Editing an antibody against a FeoC-like transcriptional regulator

Our target is a FeoC-like transcriptional regulator from Kushneria.

Here is the target sequence: MQSLDSLELAILTRLLNTGRHQRVYVKAIEFGVPDVEFTRAIRYLYKRGLIDAIWQEKATCRPLCRLFRRPCFDCCCGRITEHGLNVVMAG

And here is the starting antibody Fv, numbered sequentially along each chain: VH: QVQLQESGPGLVKPSQTLSLTCSFSGFSSSTSNMDVGWIRQPSGKGLEWLAHIIAGIIIYYNPSLKSRLTISKDTSKNQVSLKITSVTAADTAVYFCARININRQSLYSWGQGTLVTVSS VL: DIQMTQSTSSLSASVGDRVTITCRASQSIRNRLNWYQQKPGKAVKLLIYWASTLQSGVPSRFSGSGSGTDYTLTISSLQQEDFATYFCQQEYKIPWTFGQGTKLEIK

This is the structural model for those sequences.
């Protein structure tokens, strides 16, 4: 999975502009997306090693997230990793 | 209010390099990134995405054209440039530049476009 | 590459009509879809991003819907200034591909 979608690119660009050496606070509302989409994108980028991030899981999420007990969150503190930087700069 | 204007050579001979410039007016290069996408439209055809430059350093090219494209910026002139090498008649099109909203990656403000014709 | 298909290349309509323009992706694009308006002699205008979110300054008669592979742009009451060509575009996978366009003409 080498290609990133527009939300994933937006998150990486946001972190690149403001947070290379320490985590910065990032909110789902900055991107105009539902919490479930923000959560999916952050977890995907984290699992690929493109960001280093921490988040606080919420007790309640959209019905679909609750059905699978998958945590949702509307914000995180994150930074782009060296691998993430290499991926966006390679094109 | 920021305005974009494309400029180009109008006519280019086959095998030459096409150089296009997107000029920004109404802001200082010291306080903002020139987040720009390039799109072209051959006559009577649809739009084709060519390249993005974001945050001054993140560059994406259309993979089918990547070997022929170079995007660069000149902050002292408030300009973003696109070069296309080894042009053919297939590169004849109206070329647009457009501003990118980095939080959405959308092309929210387009220039008027500039026609480039590749002909002997 | 993800192909974006606008099956109708041209539509005729009258002022006041409700118009629907469709766009189909060759694979699911998770609502990473934009709509643009192009008029001769004018800059291309972003109407809708993220399938259904209206761009600032765009009249509320424009709306977008859809999911997965199937998306629509609706103009609820067509105005004289709405006669133009409309393009969809996906931003799910590079290259960011556009549909071929749908030209909306005066009946």
């Amino acid at each position: 999975m080498q290609s990133l979608d527009s939300l994933e690119l937006a998150i990486l660009t946001r972190l690149l502009n403001t947070g290379r050496h320490q985590r910065v606070y990032v909110k789902a509302i900055e991107f105009g997306v539902p919490d479930v989409e923000f959560t999916r994108a952050i977890r995907y980028l984290y699992k690929r090693g493109l960001i280093d991030a921490i988040w606080q899981e919420k007790a309640t999420c959209r019905p679909l997230c609750r059905l699978f007990r998958r945590p949702c969150f509307d914000c995180c503190c994150g930074r782009i990793t060296e691998h993430g930087l290499n991926v966006v700069m390679a094109g | 209010q920021v305005q974009l204007q494309e400029s180009g050579p109008g006519l280019v001979k086959p095998s030459q390099t096409l150089s296009l410039t997107c000029s920004f007016s109404g802001f200082s290069s010291s306080t903002s990134n020139m987040d720009v996408g390039w799109i072209r439209q051959p006559s009577g055809k649809g739009l084709e995405w060519l390249a993005h430059i974001i945050a001054g350093i993140i560059i994406y090219y259309n993979p089918s054209l990547k070997s022929r494209l170079t995007i660069s910026k000149d902050t002292s002139k408030n300009q973003v440039s696109l070069k296309i090498t080894s042009v053919t008649a297939a590169d004849t099109a109206v070329y647009f530049c457009a501003r990118i909203n980095i939080n959405r990656q959308s092309l929210y403000s387009w220039g008027q476009g500039t026609l480039v014709t590749v002909s002997s | 590459d993800i192909q974006m298909t606008q099956s109708t290349s041209s539509l005729s309509a009258s002022v006041g009509d409700r118009v629907t323009i469709t766009c189909r992706a060759s694979q699911s694009i998770r609502n990473r879809l934009n709509w643009y308006q192009q008029k001769p002699g004018k800059a291309v205008k972003l109407l809708i991003y993220w399938a259904s979110t209206l761009q600032s300054g765009v009249p509320s008669r424009f709306s977008g819907s859809g999911s997965g592979t199937d998306y629509t742009l609706t103009i609820s009451s067509l105005q004289q200034e709405d006669f133009a060509t409309y393009f969809c575009q996906q931003e799910y996978k590079i290259p960011w591909t556009f549909g071929q366009g749908t030209k909306l003409e005066i009946k």

Every structure here is computed, and every verdict rests on a predicted interface score, not a measured affinity.

We begin with VH Y60H, and the modelled interface improves greatly. Tyr60, in CDR-H2, lies against the target's Leu9 and Gly91. Histidine keeps those contacts and adds a hydrogen bond to the backbone of target Val88, probably because its smaller ring places a polar nitrogen within reach. Elsewhere, VH Ala55 meets target Thr13, and VH Asn103 bonds to the backbone of target Glu30. This design becomes the template, the running best against which we compare each new trial.

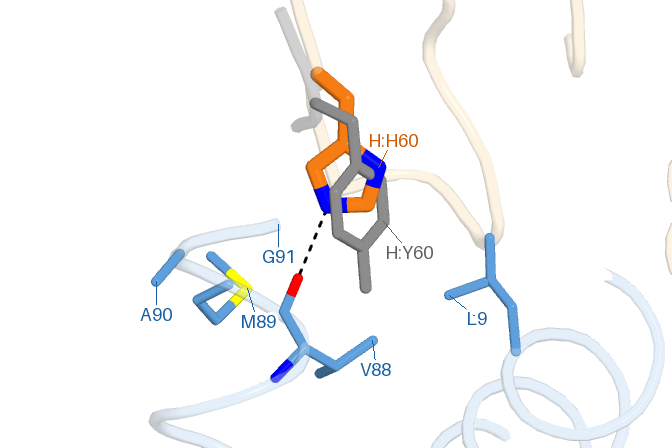
VH Y60H, with the old side chain in gray, the new one in orange, and target Leu9, Val88 and Gly91 among the residues in blue. These views use one predicted model apiece and draw its polar contacts as dashes; the text goes by what most predictions agree on, which may be fewer bonds.

Next comes VH I54L, which leaves the score about level. Isoleucine rests on the target's Leu9 and Thr13, whereas leucine, the same size but differently branched, only grazes Thr13. A few contacts elsewhere also slip, so this exact packing seems dispensable. We keep isoleucine.

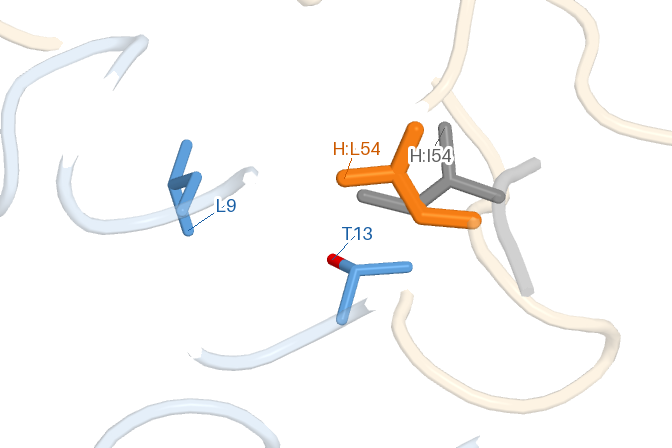
VH I54L beside target Leu9 and Thr13.

VH I58L + VL R32H is a much poorer predicted binder. VH Leu58 still meets target Leu16 and Val88 but lets go of Met89. VL Arg32 forms salt bridges with target Asp5 and Glu37; the shorter, mostly neutral histidine loses them and sits against Ser6 and Leu7. Other CDR-H2 contacts go too. Lost charge pairing is a plausible cause, but we cannot separate the edits.

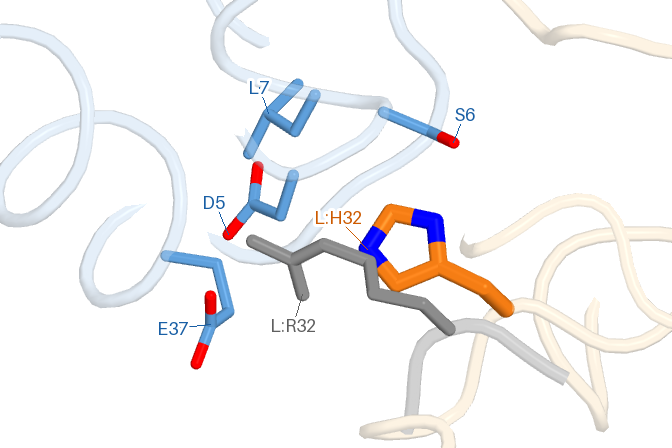
VL R32H with target Asp5, Ser6, Leu7 and Glu37.

With VL R32S + W96M, the modelled interface deteriorates sharply. The variant cannot be placed reliably on the target, so we have only the old contacts to reason from. VL Trp96 just brushes target Leu4, Ser6 and Leu9, while serine is probably too short to replace arginine at Asp5 and Glu37. Either edit could be responsible.

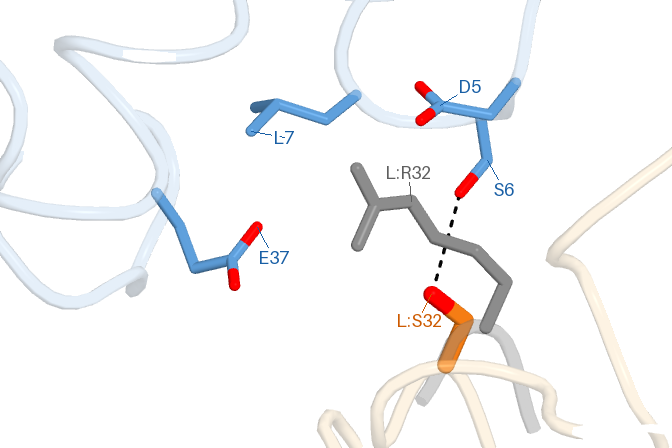
VL R32S near target Asp5, Ser6, Leu7 and Glu37.

VL W50R + Y92S is far inferior by the score. In the template, VL Trp50 covers target Ser6, Leu7 and Val33, and VL Tyr92 leans on target Asp5. No dependable arrangement emerges for the variant. Removing both aromatic rings, and putting a charge beside a largely nonpolar patch, may cost too much packing.

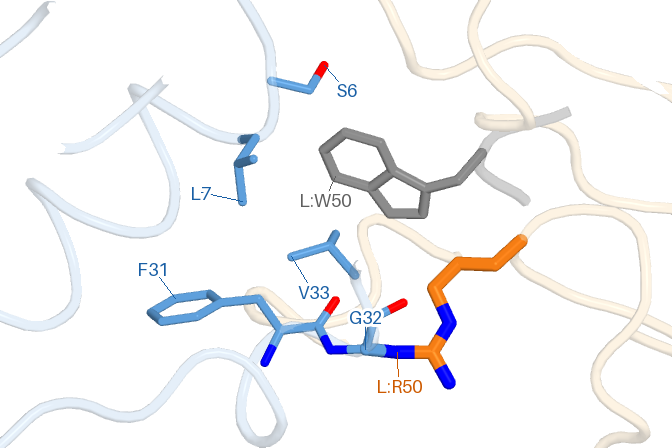
VL W50R with target Ser6, Leu7, Phe31 and Val33.

Now take VH H60M + VL R32N, which is predicted to impair binding severely. The model gives no trustworthy complex. Chemically, methionine cannot reproduce histidine's hydrogen bond to target Val88, and asparagine lacks arginine's reach and charge for target Asp5 and Glu37. Both losses may contribute.

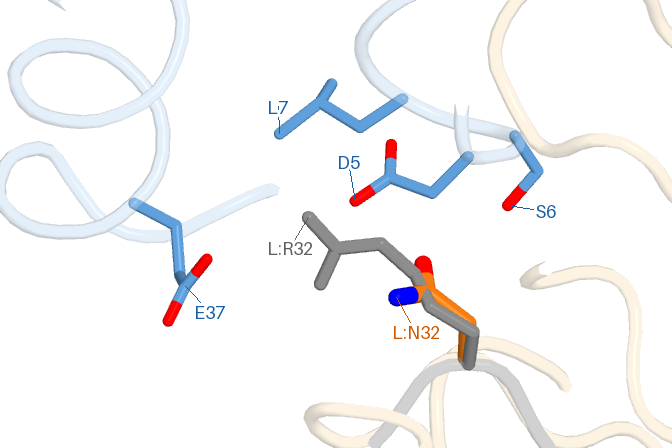
VL R32N laid onto the template's pose, near target Asp5 and Glu37.

VH R104A gives a poorer predicted binder. This CDR-H3 arginine only skims the target at Ser6, Ala10 and Glu30 through Gly32, and alanine makes no lasting contact. Its neighbour, VH Gln105, also comes away from target Leu9 and Ala10, although some contacts appear elsewhere. A lightly engaged residue may therefore matter by positioning its loop.

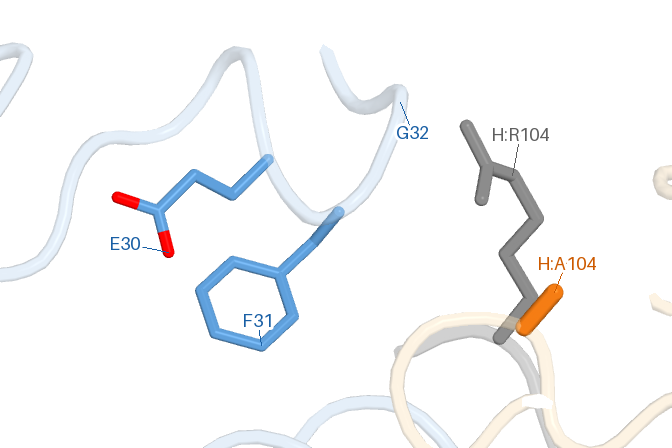
VH R104A beside target Glu30, Phe31 and Gly32.

For VL R32Y, predicted binding is essentially unchanged. The salt bridges disappear, but tyrosine hydrogen-bonds to the same target residues, Asp5 and Glu37, and also to Arg40, while staying against Leu7. This suggests that positive charge is optional here if the side chain is long enough to supply polar partners. The template retains arginine.

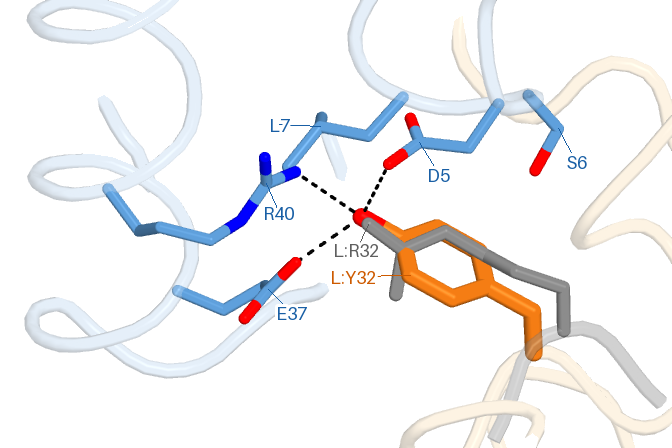
VL R32Y among target Asp5, Leu7, Glu37 and Arg40.

VH N33G + I102V also scores about the same as the template. Glycine gives up the faint contact of VH Asn33 with target Asn17, and valine skirts target Ala10 and Thr13 much as isoleucine does. Apparently little is at stake in these contacts, and we adopt neither edit.

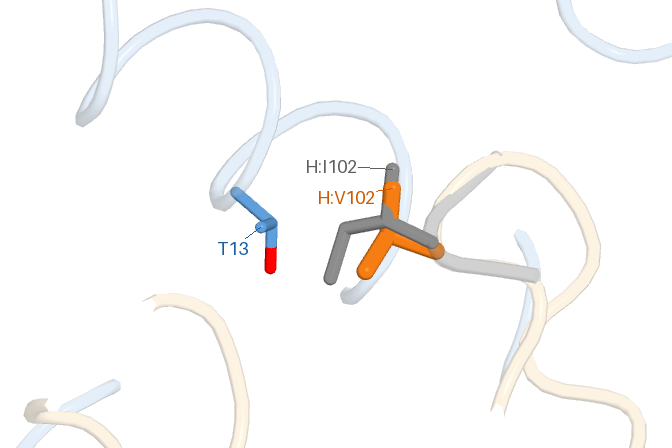
VH I102V next to target Thr13.

The modelled interface deteriorates with VL R30L + W50F. VL Arg30 pairs with target Glu37 and lies against Arg40, whereas leucine finds no stable partner. At VL position 50, the smaller ring keeps target Val33 but exchanges Ser6 and Leu7 for Pro34 and Glu37. CDR-H2 also loses packing against target Thr13. This trial alone cannot divide the cost between the edits.

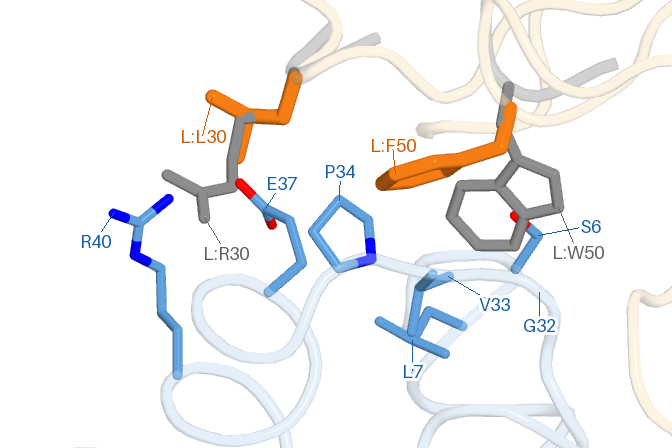
VL R30L + W50F with target Leu7, Val33, Pro34, Glu37 and Arg40.

VH H60V + Q105N is predicted to impair binding greatly, and the variant's placement is too uncertain to read contacts from. Valine has no side-chain group that could bond to target Val88. Asparagine is a carbon shorter than the glutamine that lies across target Ser6, Leu9 and Ala10. We can suspect both changes without convicting either.

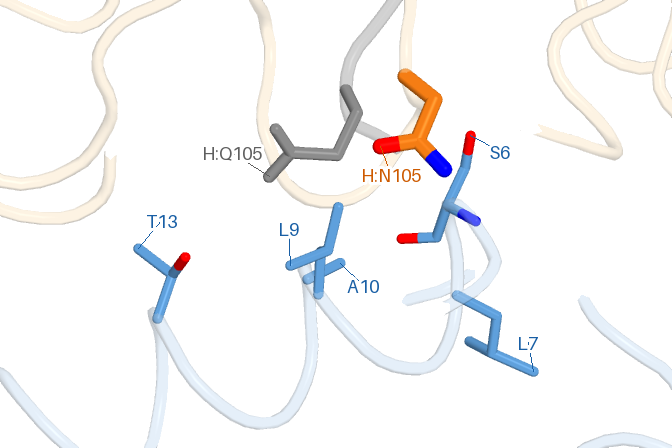
VH Q105N near target Ser6, Leu9, Ala10 and Thr13.

On its own, VH I58Y is far inferior by the score. Isoleucine nestles among the target's Leu16, Val88 and Met89. With tyrosine, the model settles on no convincing complex. A reasonable inference is that this hydrophobic patch suits a compact aliphatic side chain and cannot accommodate a long ring with a polar tip.

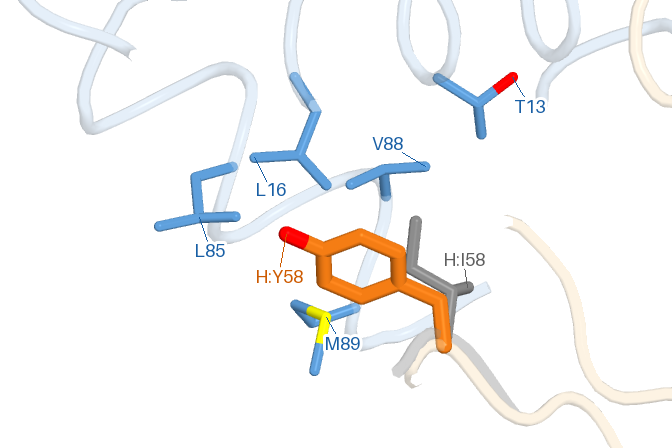
VH I58Y laid onto the template's pose, with target Leu16, Val88 and Met89.

Move one position back to VH I57Y, and predicted binding hardly changes. Isoleucine touches target Leu16, while tyrosine touches Met89 instead, so this position seems roomier than its neighbour. Notice that the salt bridge from VL Arg30 to target Glu37 also drops out, with no net penalty. The template stays as it is.

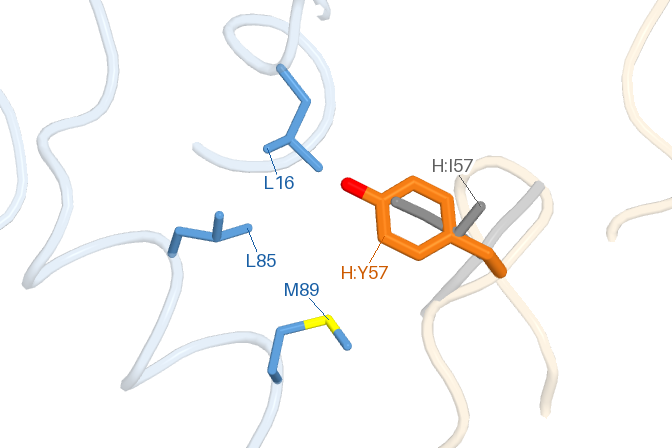
VH I57Y beside target Leu16, Leu85 and Met89.

VL I94P is neither superior nor inferior by the score. Isoleucine has no consistent contact, and proline gains one with target Ser3. Meanwhile, the hydrogen bond to the backbone of target Glu30 passes from VH Asn103 to VH Arg104. An added contact need not bring a benefit, and we leave this edit behind.

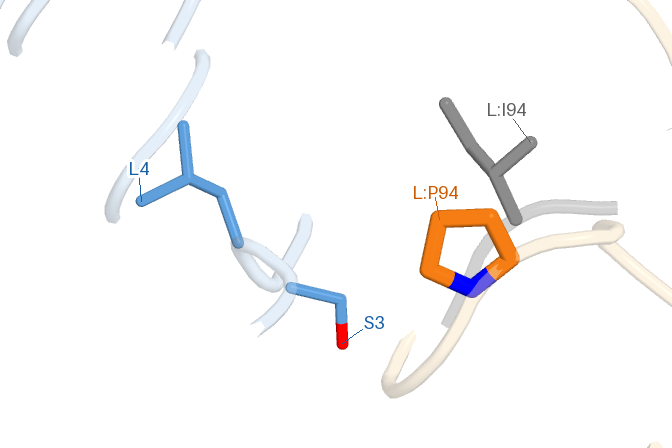
VL I94P with target Ser3 and Leu4.

With VL T53N, the modelled interface holds about even. Threonine just reaches target Gly32, and asparagine hydrogen-bonds to its backbone. CDR-H3 gains bonds to target Thr13 but loses the one to Glu30, and VH Ile58 leaves target Leu16. The gains and losses may cancel, and threonine stays.

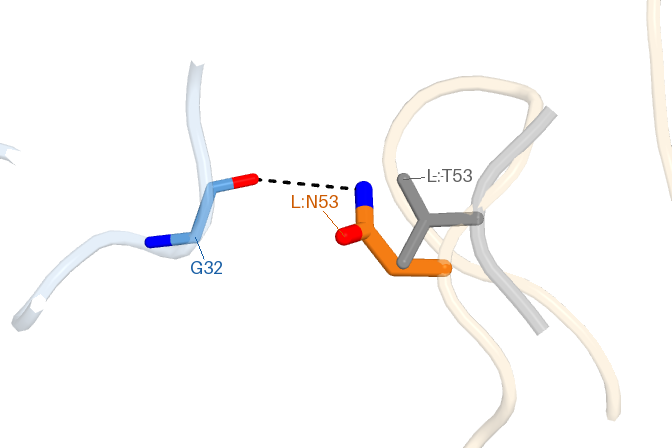
VL T53N next to target Gly32.

VL R30S is predicted to impair binding. Serine loses arginine's salt bridge to target Glu37 and its contact with Arg40, and VL Arg32 comes off target Leu7. Arginine thus seems useful despite the like charge nearby, in keeping with the earlier leucine variant. Since VH I57Y loses the same bridge without penalty, the long side chain's packing may count as well.

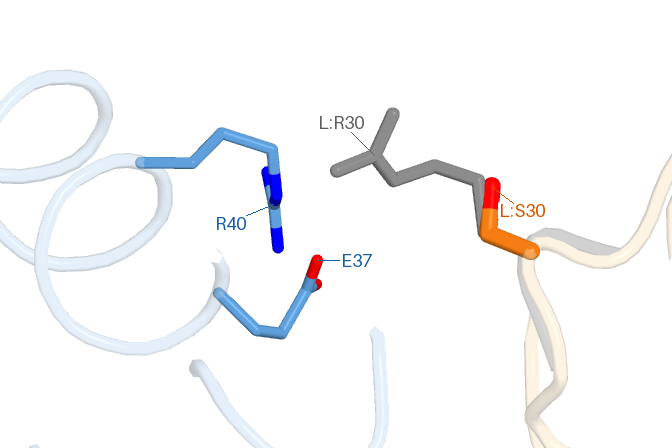
VL R30S beside target Glu37 and Arg40.

VH Q105M + VL E91N is a better predicted binder. Methionine covers target Ser6, Leu9 and Ala10 as glutamine does, but may suit that mostly nonpolar surface better. VL Asn91 keeps glutamate's backbone hydrogen bonds with target Ser6 and adds one through its side chain, while shedding a negative charge. Some packing against target Thr13 and Asp5 is lost. We cannot credit either edit alone, and both enter the template.

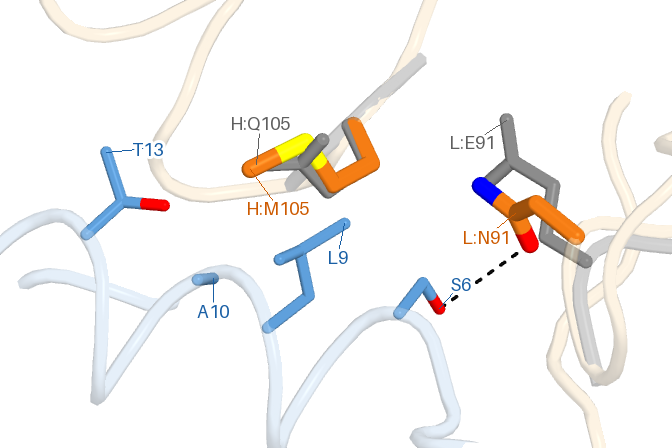
VH Q105M + VL E91N with target Ser6, Leu9, Ala10 and Thr13.

Against that new template, VH M105Y makes no appreciable difference to the score. Tyrosine keeps methionine's contacts with target Leu9 and Ala10, gives up Ser6 and hydrogen-bonds to Thr13, while VH Ile54 leaves target Leu9. There appears to be room for a ring but no advantage in one, so methionine stays.

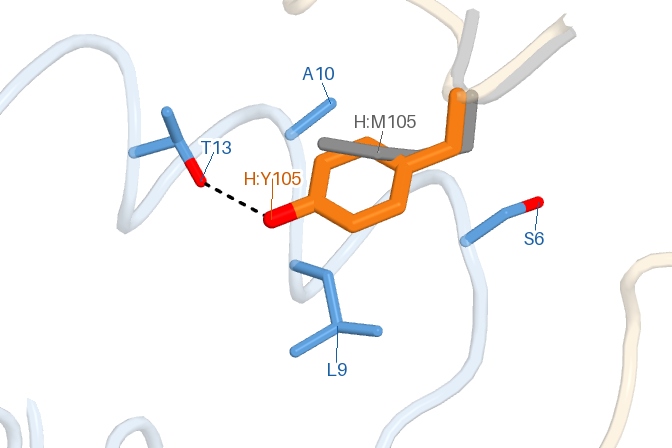
VH M105Y near target Ser6, Leu9, Ala10 and Thr13.

Our best design, then, carries VH Y60H + VH Q105M + VL E91N. It is far superior to the start by the score, although confidence in its predicted interface is only moderate.

Here is its sequence: VH: QVQLQESGPGLVKPSQTLSLTCSFSGFSSSTSNMDVGWIRQPSGKGLEWLAHIIAGIIIHYNPSLKSRLTISKDTSKNQVSLKITSVTAADTAVYFCARININRMSLYSWGQGTLVTVSS VL: DIQMTQSTSSLSASVGDRVTITCRASQSIRNRLNWYQQKPGKAVKLLIYWASTLQSGVPSRFSGSGSGTDYTLTISSLQQEDFATYFCQQNYKIPWTFGQGTKLEIK

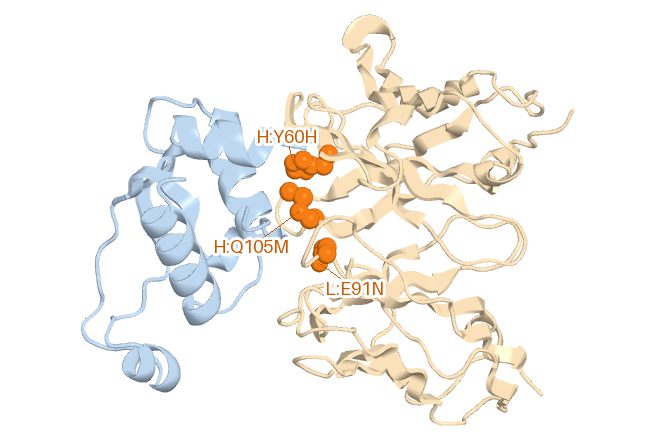
The whole final complex, with the target in pale blue, the binder in pale orange and the side chains that differ from the start as orange spheres.

So what does this target want? On VH, the predictions favor His60, which combines packing against target Leu9 and Gly91 with a hydrogen bond to the Val88 backbone, and a compact, hydrophobic Ile58 against target Leu16 and Val88. They favor keeping VH Arg104, and accept methionine or tyrosine at VH position 105 over target Leu9 and Ala10.

On VL, they favor Arg30 near target Glu37 and Arg40, and a long hydrogen-bonding side chain at position 32, arginine or tyrosine, to reach target Asp5 and Glu37. With evidence only from paired edits, they also favor a neutral, polar VL Asn91 at target Ser6, and the aromatic VL Trp50 and Tyr92, the first over target Leu7 and Val33 and the second against Asp5.

The single edits they count against are tyrosine at VH position 58 and cutting back VH Arg104 or VL Arg30. Less directly, they discourage nonpolar replacements for VH His60 and shorter side chains at VL position 32. Extra contacts from VL positions 53 and 94 bring no predicted gain.